# Minibinder design against DNA-binding protein ENH51_05420

The target is the archaeal DNA-binding protein ENH51_05420.

Target sequence: MDELDALRKKRLAELQAQAGSEQAQAEQVAQAESQIKQILSQILTPESRSRLATIKMAKPEFASQVEMLLIQLVRSGQIQGKISDAQFKALLAKISTPKKDFNIRRV

Starting binder: SLADKLEREMKIFDKKLDKLEKSGNPDVKLLVPKMRRNLSRFKKTFKKIPSSSSSKARKTLRELRKNFISYRKSMLKIIKSILKDQ

Here is the predicted structure of the unmutated complex.
């Protein structure tokens, strides 16, 4: 019973360690999302934030690309205050169009 | 195989994320957890694809790889821009 019992205990410990690692990763994502949300609240109108939240529910990877691009633009100084919802929608259209997304910053 | 290639590409990106997190750049460190979450999503989708050589399985795998490569390229381009400005 000894060897099977040891194997079962080892497997349980491995599953518990995996669950703990997944919980830590989820907490890191939540902290990052909270910080990103605070940054974006300073540059996006409430209408734009609602629009981004809807996109996040339907297309989380695309929303992540949008958030990361906005943070880059803020950090590089290309956005220095609030942008209008019209400007935000134009940005979304550029990201959705592969060739225009490719040419956003390059000569 | 295409499956082996994608798995290798995801492992390389995973290691790159570890390296980027240790870079010390605060903006990069902010973004790495979200990139890991998205990579985990790609890995979960990859594991759901049957190991069969069926036409449907290969098509699904091609689309997944296409989406992963596009995501990786976009993320690395943004990271490069952040590091260049700082």
């Amino acid at each position: 019973m000894d060897e099977l019992d040891a194997l079962r205990k080892k497997r349980l410990a491995e599953l518990q360690a995996q669950a703990g690692s997944e919980q830590a990763q989820a907490e890191q994502v939540a902290q990052a999302e909270s910080q990103i949300k605070q940054i974006l609240s300073q540059i996006l109108t409430p209408e734009s934030r609602s629009r981004l939240a809807t996109i996040k529910m339907a297309k989380p990877e695309f929303a992540s690309q949008v958030e990361m691009l906005l943070i880059q633009l803020v950090r590089s100084g290309q956005i220095q205050g609030k942008i209008s919802d019209a400007q935000f929608k134009a940005l979304l259209a550029k990201i959705s169009t592969p060739k225009k997304d490719f040419n956003i910053r390059r000569v | 195989s295409l499956a082996d290639k994608l798995e290798r590409e995801m492992k390389i990106f995973d290691k790159k994320l570890d390296k980027l997190e240790k870079s010390g750049n605060p903006d990069v460190k902010l973004l790495v957890p979200k990139m890991r979450r998205n990579l985990s999503r790609f890995k979960k989708t990859f594991k759901k694809i049957p190991s069969s050589s069926s036409s449907k399985a290969r098509k699904t795998l091609r689309e997944l790889r296409k989406n992963f490569i596009s995501y990786r390229k976009s993320m690395l381009k943004i990271i490069k821009s952040i590091l260049k400005d700082q």

All structures and binding changes described here are computed predictions rather than measurements.

## Helix 2 and its polar contacts

The first mutant combines p.Asp27Trp and p.Asn38Lys. Binder Asp27 forms a salt bridge with target Arg75, while Asn38 lies against target Glu61 and hydrogen-bonds to Ser64. Together the substitutions make predicted binding weaker than that of the starting design. No reliable bound arrangement emerges. Tryptophan cannot supply the salt bridge, but either change could be responsible.

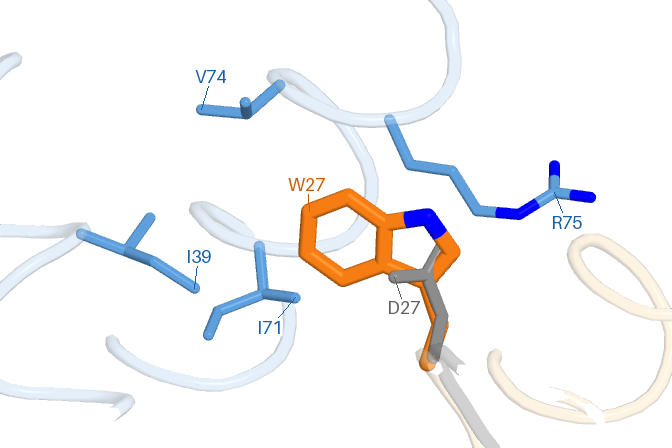
Binder p.Asp27Trp near target Ile39, Ile71, Val74 and Arg75, with the old side chain gray, the new one orange and target residues blue. Each close-up shows one of several predicted models, with close polar atoms joined by dashes; a bond that most other predictions lack is treated as absent in the text.

Applied alone at the site beside target Glu61 and Ser64, p.Asn38Asp is predicted to be highly beneficial, and this mutant becomes the current lead. Asp38 keeps both contacts, while binder Ser74 gains a hydrogen bond to target Gln65 and binder Met75 reaches Ser64. Placing an acid beside Glu61 would normally cost something, so the local contacts do not explain the gain; helix 3 may simply sit better.

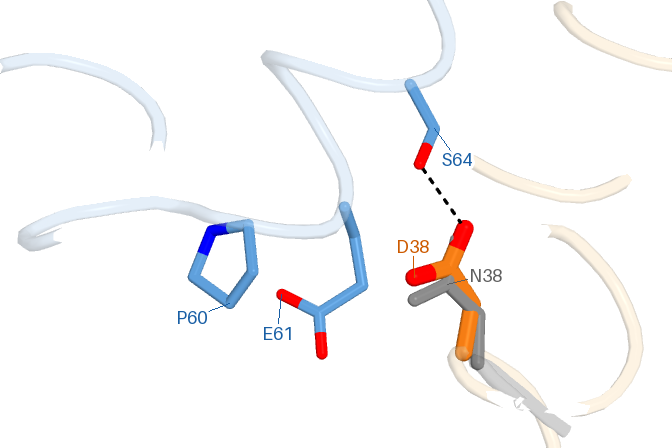
Binder p.Asn38Asp with target Pro60, Glu61 and Ser64.

Next come p.Lys34Arg and p.Arg41Tyr. Binder Lys34 bridges to target Glu33 and Glu67 and touches Ile36, close to the positive Lys56; binder Arg41 rests on target Pro60. With both in place, the binder is predicted to underperform the current lead by a wide margin. Arg34 keeps the bridges and adds target Ser64 and Met68, and Tyr41 still meets Pro60. However, binder Asp38 leaves Glu61 and binder Ile79 leaves Met68, suggesting that the bulkier pair shifts the fit.

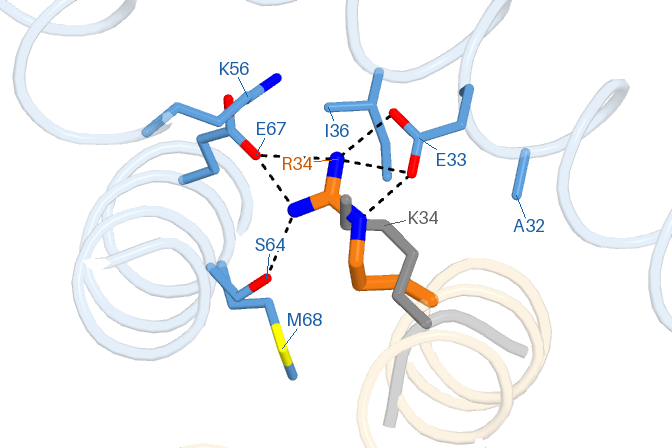
Binder p.Lys34Arg among target Glu33, Ile36, Lys56, Ser64, Glu67 and Met68.

## The middle of helix 3

Binder Tyr71 lies against target Glu61 and Gln65, and Ile78 against target Met68 and Leu69. For the mutant carrying p.Tyr71Arg and p.Ile78Met, predicted binding is far weaker than that of the current lead. The model finds no convincing placement, so neither the new contacts nor the share of each substitution can be judged.

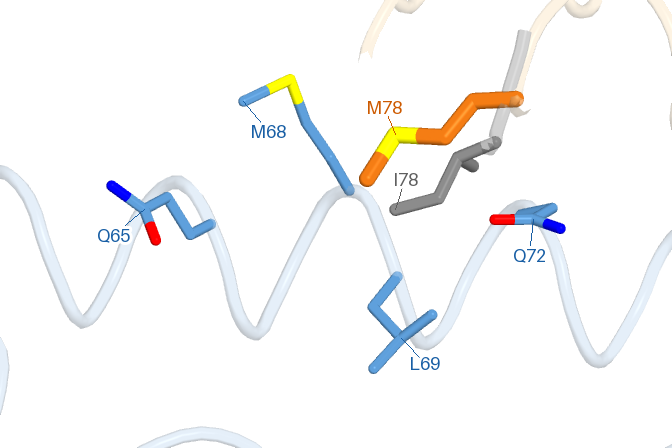
Binder p.Ile78Met near target Gln65, Met68, Leu69 and Gln72.

## Position 33

Binder Pro33 sits against target Gln28 and Val29. On its own, p.Pro33Ser makes predicted binding much weaker. Serine retains only Val29. Proline offers a compact nonpolar ring and constrains the backbone, and either property may matter here.

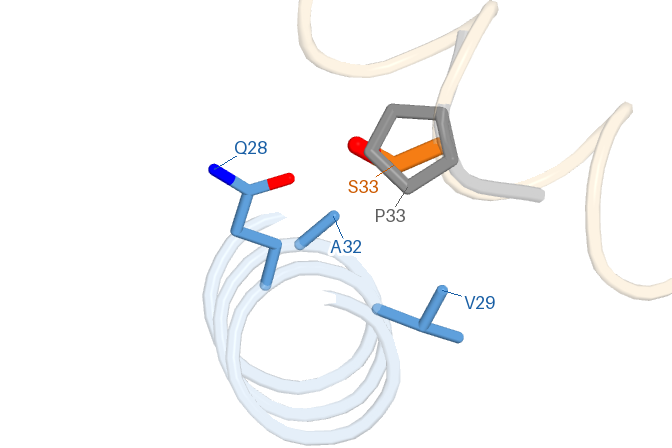
Binder p.Pro33Ser beside target Gln28, Val29 and Ala32.

Another mutant replaces the same proline through p.Pro33Arg and adds p.Pro50Val in a loop with no lasting target contact. The pair is predicted to be strongly detrimental. Arg33 touches both Gln28 and Val29, and Val50 remains uninvolved. Reaching the same partners may be no substitute for proline's shape, although the loop change could also contribute.

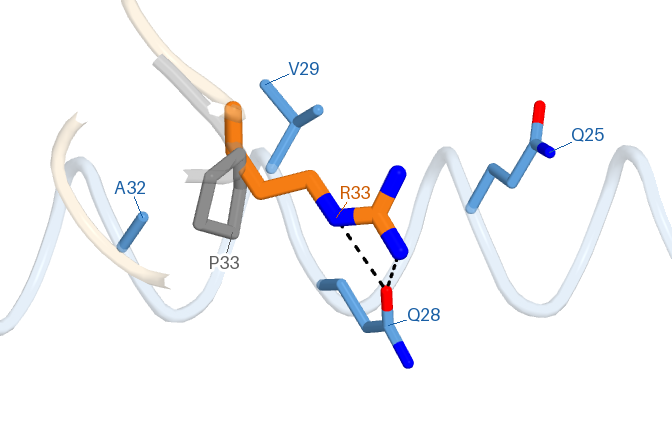
Binder p.Pro33Arg beside target Gln25, Gln28, Val29 and Ala32.

## Helix 3 along target Gln65 to Ser76

Binder Ile82 contacts target Gln72, while Asp85 only grazes target Gln72 and Ser76. With p.Ile82Met and p.Asp85Asn in place, the binder is predicted to outperform the current lead, and both are carried forward. Met82 keeps Gln72 and extends to target Met68 and Ile71; Asn85 just brushes Ser76. A long, flexible side chain reaching nonpolar surface is a plausible explanation, though the two changes are not separated.

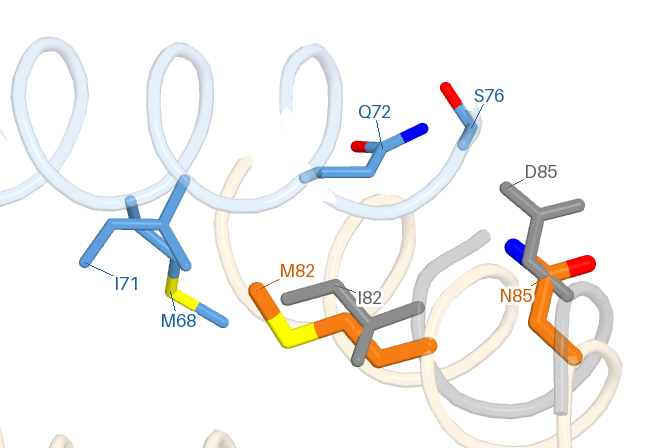
Binder p.Ile82Met and p.Asp85Asn with target Met68, Ile71, Gln72 and Ser76.

The next mutant pairs p.Tyr71Phe with p.Ile78Val. Binder Tyr71 meets target Glu61 and Gln65, and Ile78 now spans target Met68, Leu69 and Gln72. Predicted binding is weaker than that of the current lead. Phe71 retains only Gln65 and Val78 only Met68, while binder Leu30 and Pro33 also lose some packing. Trimming a hydroxyl and a carbon probably leaves the side chains short of their partners.

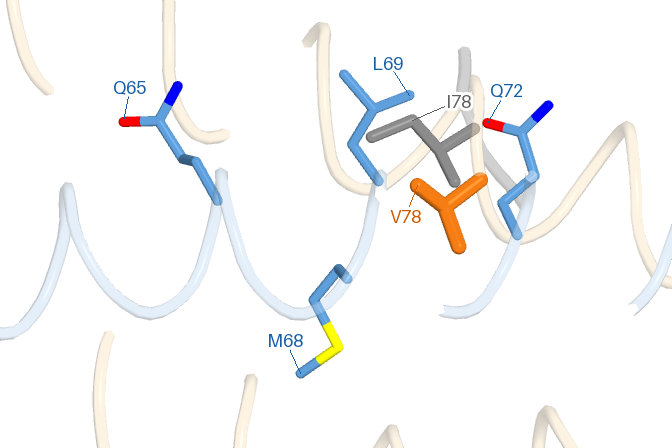
Binder p.Ile78Val near target Gln65, Met68, Leu69 and Gln72.

## Helix 2 around target Ile36

Binder Leu31 touches target Ile36 and Met68, and Lys34 holds its salt bridges to target Glu33 and Glu67, near Lys56. Introducing p.Leu31Phe and p.Lys34Ile makes predicted binding stronger, and this mutant becomes the current lead. Phe31 keeps the leucine's partners and adds target Glu67 and Ile71. Ile34 lies against target Ala32, Glu33 and Ile36, with no charge to attract the glutamates or repel Lys56. The pair's broader nonpolar packing appears to outweigh the lost salt bridges.

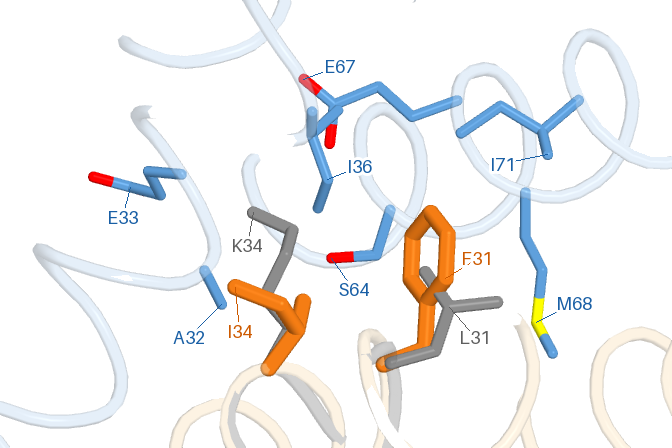
Binder p.Lys34Ile and p.Leu31Phe with target Ala32, Glu33, Ile36, Glu67, Met68 and Ile71.

Next, p.Leu30Gln changes a residue nestled against target Ala32, Gln35 and Ile36, and p.Phe31Val replaces the ring spanning target Ile36, Glu67, Met68 and Ile71. The combination is predicted to be very detrimental. Gln30 trades its packing for a hydrogen bond to Gln35, and Val31 reaches only Met68. That bond is probably poor compensation for uncovering so much nonpolar surface.

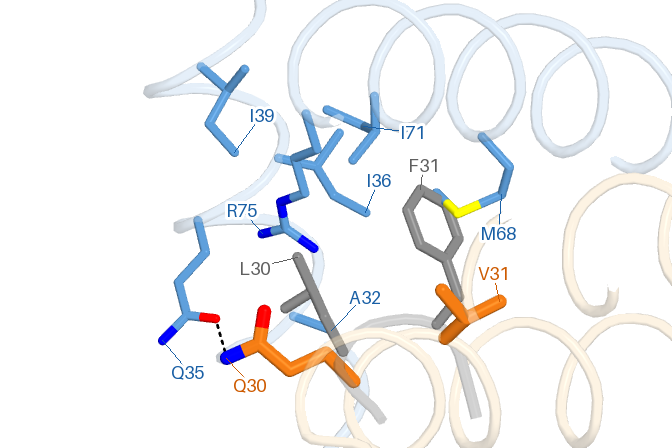
Binder p.Leu30Gln and p.Phe31Val near target Ala32, Gln35, Ile36, Met68 and Ile71.

## Around target Gln65 and Met68

Binder Ser74 touches and hydrogen-bonds to target Gln65. With p.Ser74Asn, the binder is predicted to roughly match the current lead, which stays unchanged. Asparagine preserves both interactions, suggesting that either small polar residue can serve.

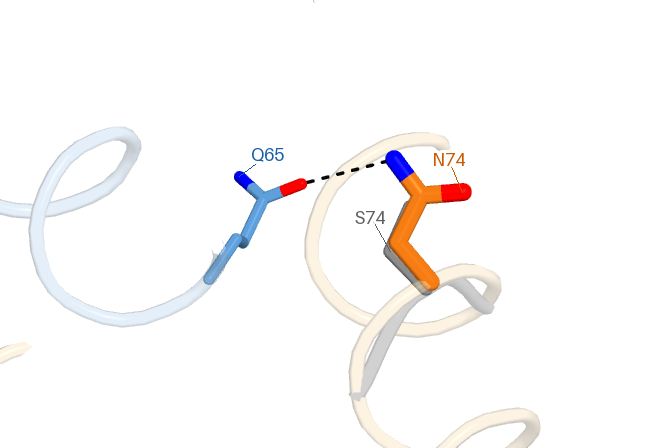
Binder p.Ser74Asn facing target Gln65.

A further mutant combines p.Phe31Tyr, at the ring between target Ile36 and Ile71, with p.Ile79Phe, at a residue touching target Met68. Its predicted binding is far weaker than that of the current lead. Tyr31 keeps only Met68, Phe79 has no stable target contact, and binder Ile34 loses target Ile36. The added hydroxyl may fit poorly in this largely nonpolar site, or the ring at 79 may disturb the packing.

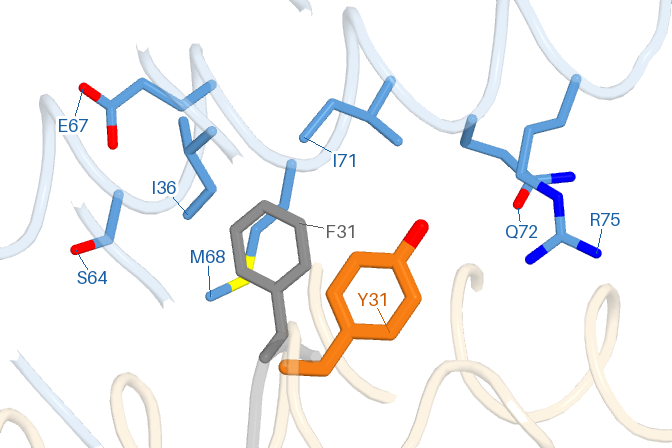
Binder p.Phe31Tyr among target Ile36, Glu67, Met68 and Ile71.

## Position 42 and the outer surface

Binder Phe42 rests against target Glu61. The substitution p.Phe42Leu makes predicted binding essentially no different, and it is not kept. Leucine makes no persistent target contact, so the ring's contact with Glu61 seems to contribute little.

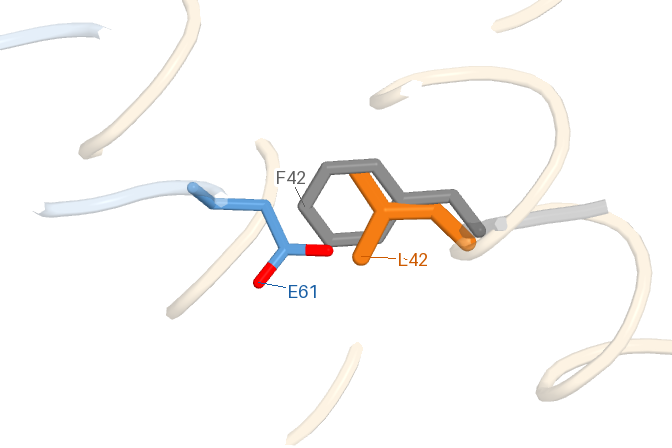
Binder p.Phe42Leu near target Glu61.

Binder Lys5 in helix 1 and Lys59 in helix 3 have no regular target partners. Applied together, p.Lys5Ala and p.Lys59Glu are predicted to be about neutral, and the current lead stands. Neither new residue engages the target, which probably explains why the charge changes matter so little.

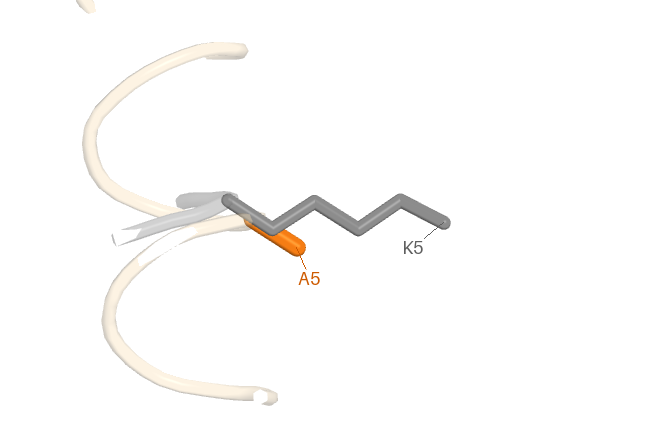
Binder p.Lys5Ala, with no target residue close enough to be drawn.

## Around target Gln35, Gln72 and Arg75

Binder Leu30 covers target Ala32, Gln35 and Ile36, and Met82 covers target Met68, Ile71 and Gln72. With p.Leu30His and p.Met82Glu in place, the binder is predicted to fall far behind the current lead. His30 only skims Ala32 and Gln35. Glu82 keeps Gln72 and bridges to target Arg75, but binder Asp27 loses its own bridge to that arginine, making a backbone hydrogen bond instead. The mutant seems to sacrifice nonpolar packing at both sites merely to relocate a salt bridge.

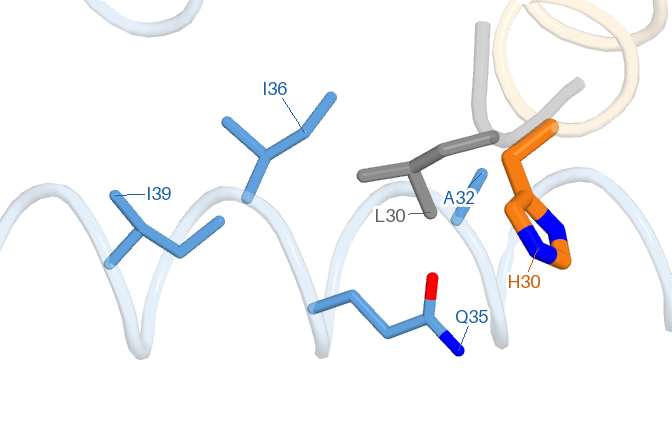
Binder p.Leu30His near target Ala32, Gln35, Ile36 and Ile39.

Binder Ile78 lies across target Met68, Leu69 and Gln72. For p.Ile78Arg, predicted binding is on par with that of the current lead, which is retained. Arg78 still contacts Met68 and Leu69, and binder Ser81 gains a hydrogen bond to Gln72. Arginine's long hydrocarbon stem probably stands in for isoleucine.

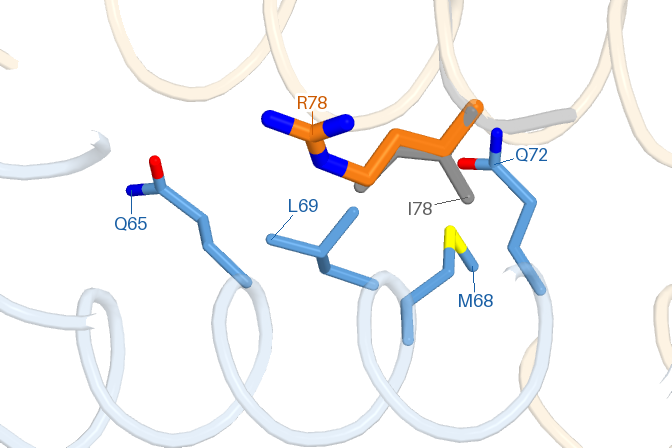
Binder p.Ile78Arg near target Gln65, Met68, Leu69 and Gln72.

## The start of helix 2

Binder Asp27 touches target Ile71 and bridges to Arg75, while Pro33 meets target Gln28 and Val29. Combining p.Asp27Glu with p.Pro33Asp makes predicted binding much weaker. Glu27 touches Arg75 but loses the bridge and Ile71. Asp33 keeps the proline's partners, yet binder Phe31 slips off target Ile36 and Glu67. The longer acid, the missing proline or both may displace helix 2.

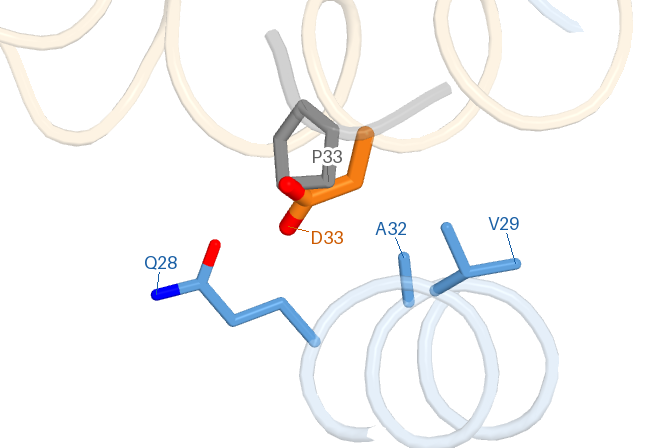
Binder p.Pro33Asp beside target Gln28, Val29 and Ala32.

## What the target wants

The best design carries p.Leu31Phe, p.Lys34Ile, p.Asn38Asp, p.Ile82Met and p.Asp85Asn. Its modelled interface is confident, and it is predicted to bind far better than the start.

Final binder: SLADKLEREMKIFDKKLDKLEKSGNPDVKLFVPIMRRDLSRFKKTFKKIPSSSSSKARKTLRELRKNFISYRKSMLKIIKSMLKNQ

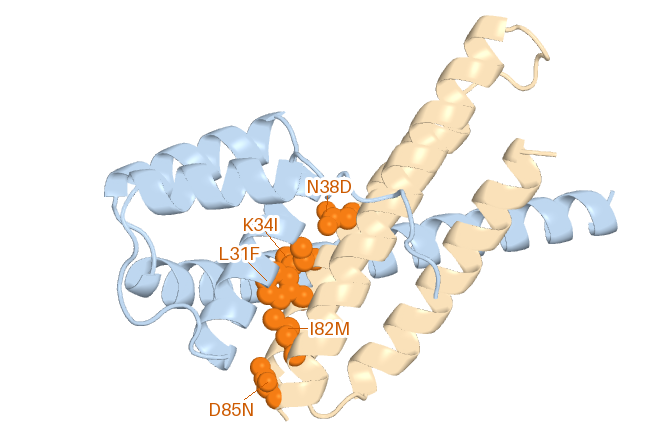
The final complex, with the target pale blue, the binder pale orange and side chains that differ from the start as orange spheres.

The predictions favor nonpolar coverage of target Ala32, Ile36, Met68 and Ile71, supplied by binder Leu30, Phe31 and Ile34 on helix 2 and Met75, Ile79 and Met82 on helix 3. Position 78 appears to need enough length to reach target Leu69, as isoleucine and arginine both do.

Around this core, they favor binder Asp27 facing target Arg75, Pro33 against Gln28 and Val29, Asp38 at Ser64, Tyr71 across Glu61 and Gln65, and serine or asparagine at 74. Binder positions 5, 42 and 59 look tolerant.

The predictions argue against replacing Pro33, putting polar residues at 30, shrinking or hydroxylating Phe31, and trading Met82 for a salt bridge. Apart from the proline, these cautions rest on paired substitutions, so each is less certain individually.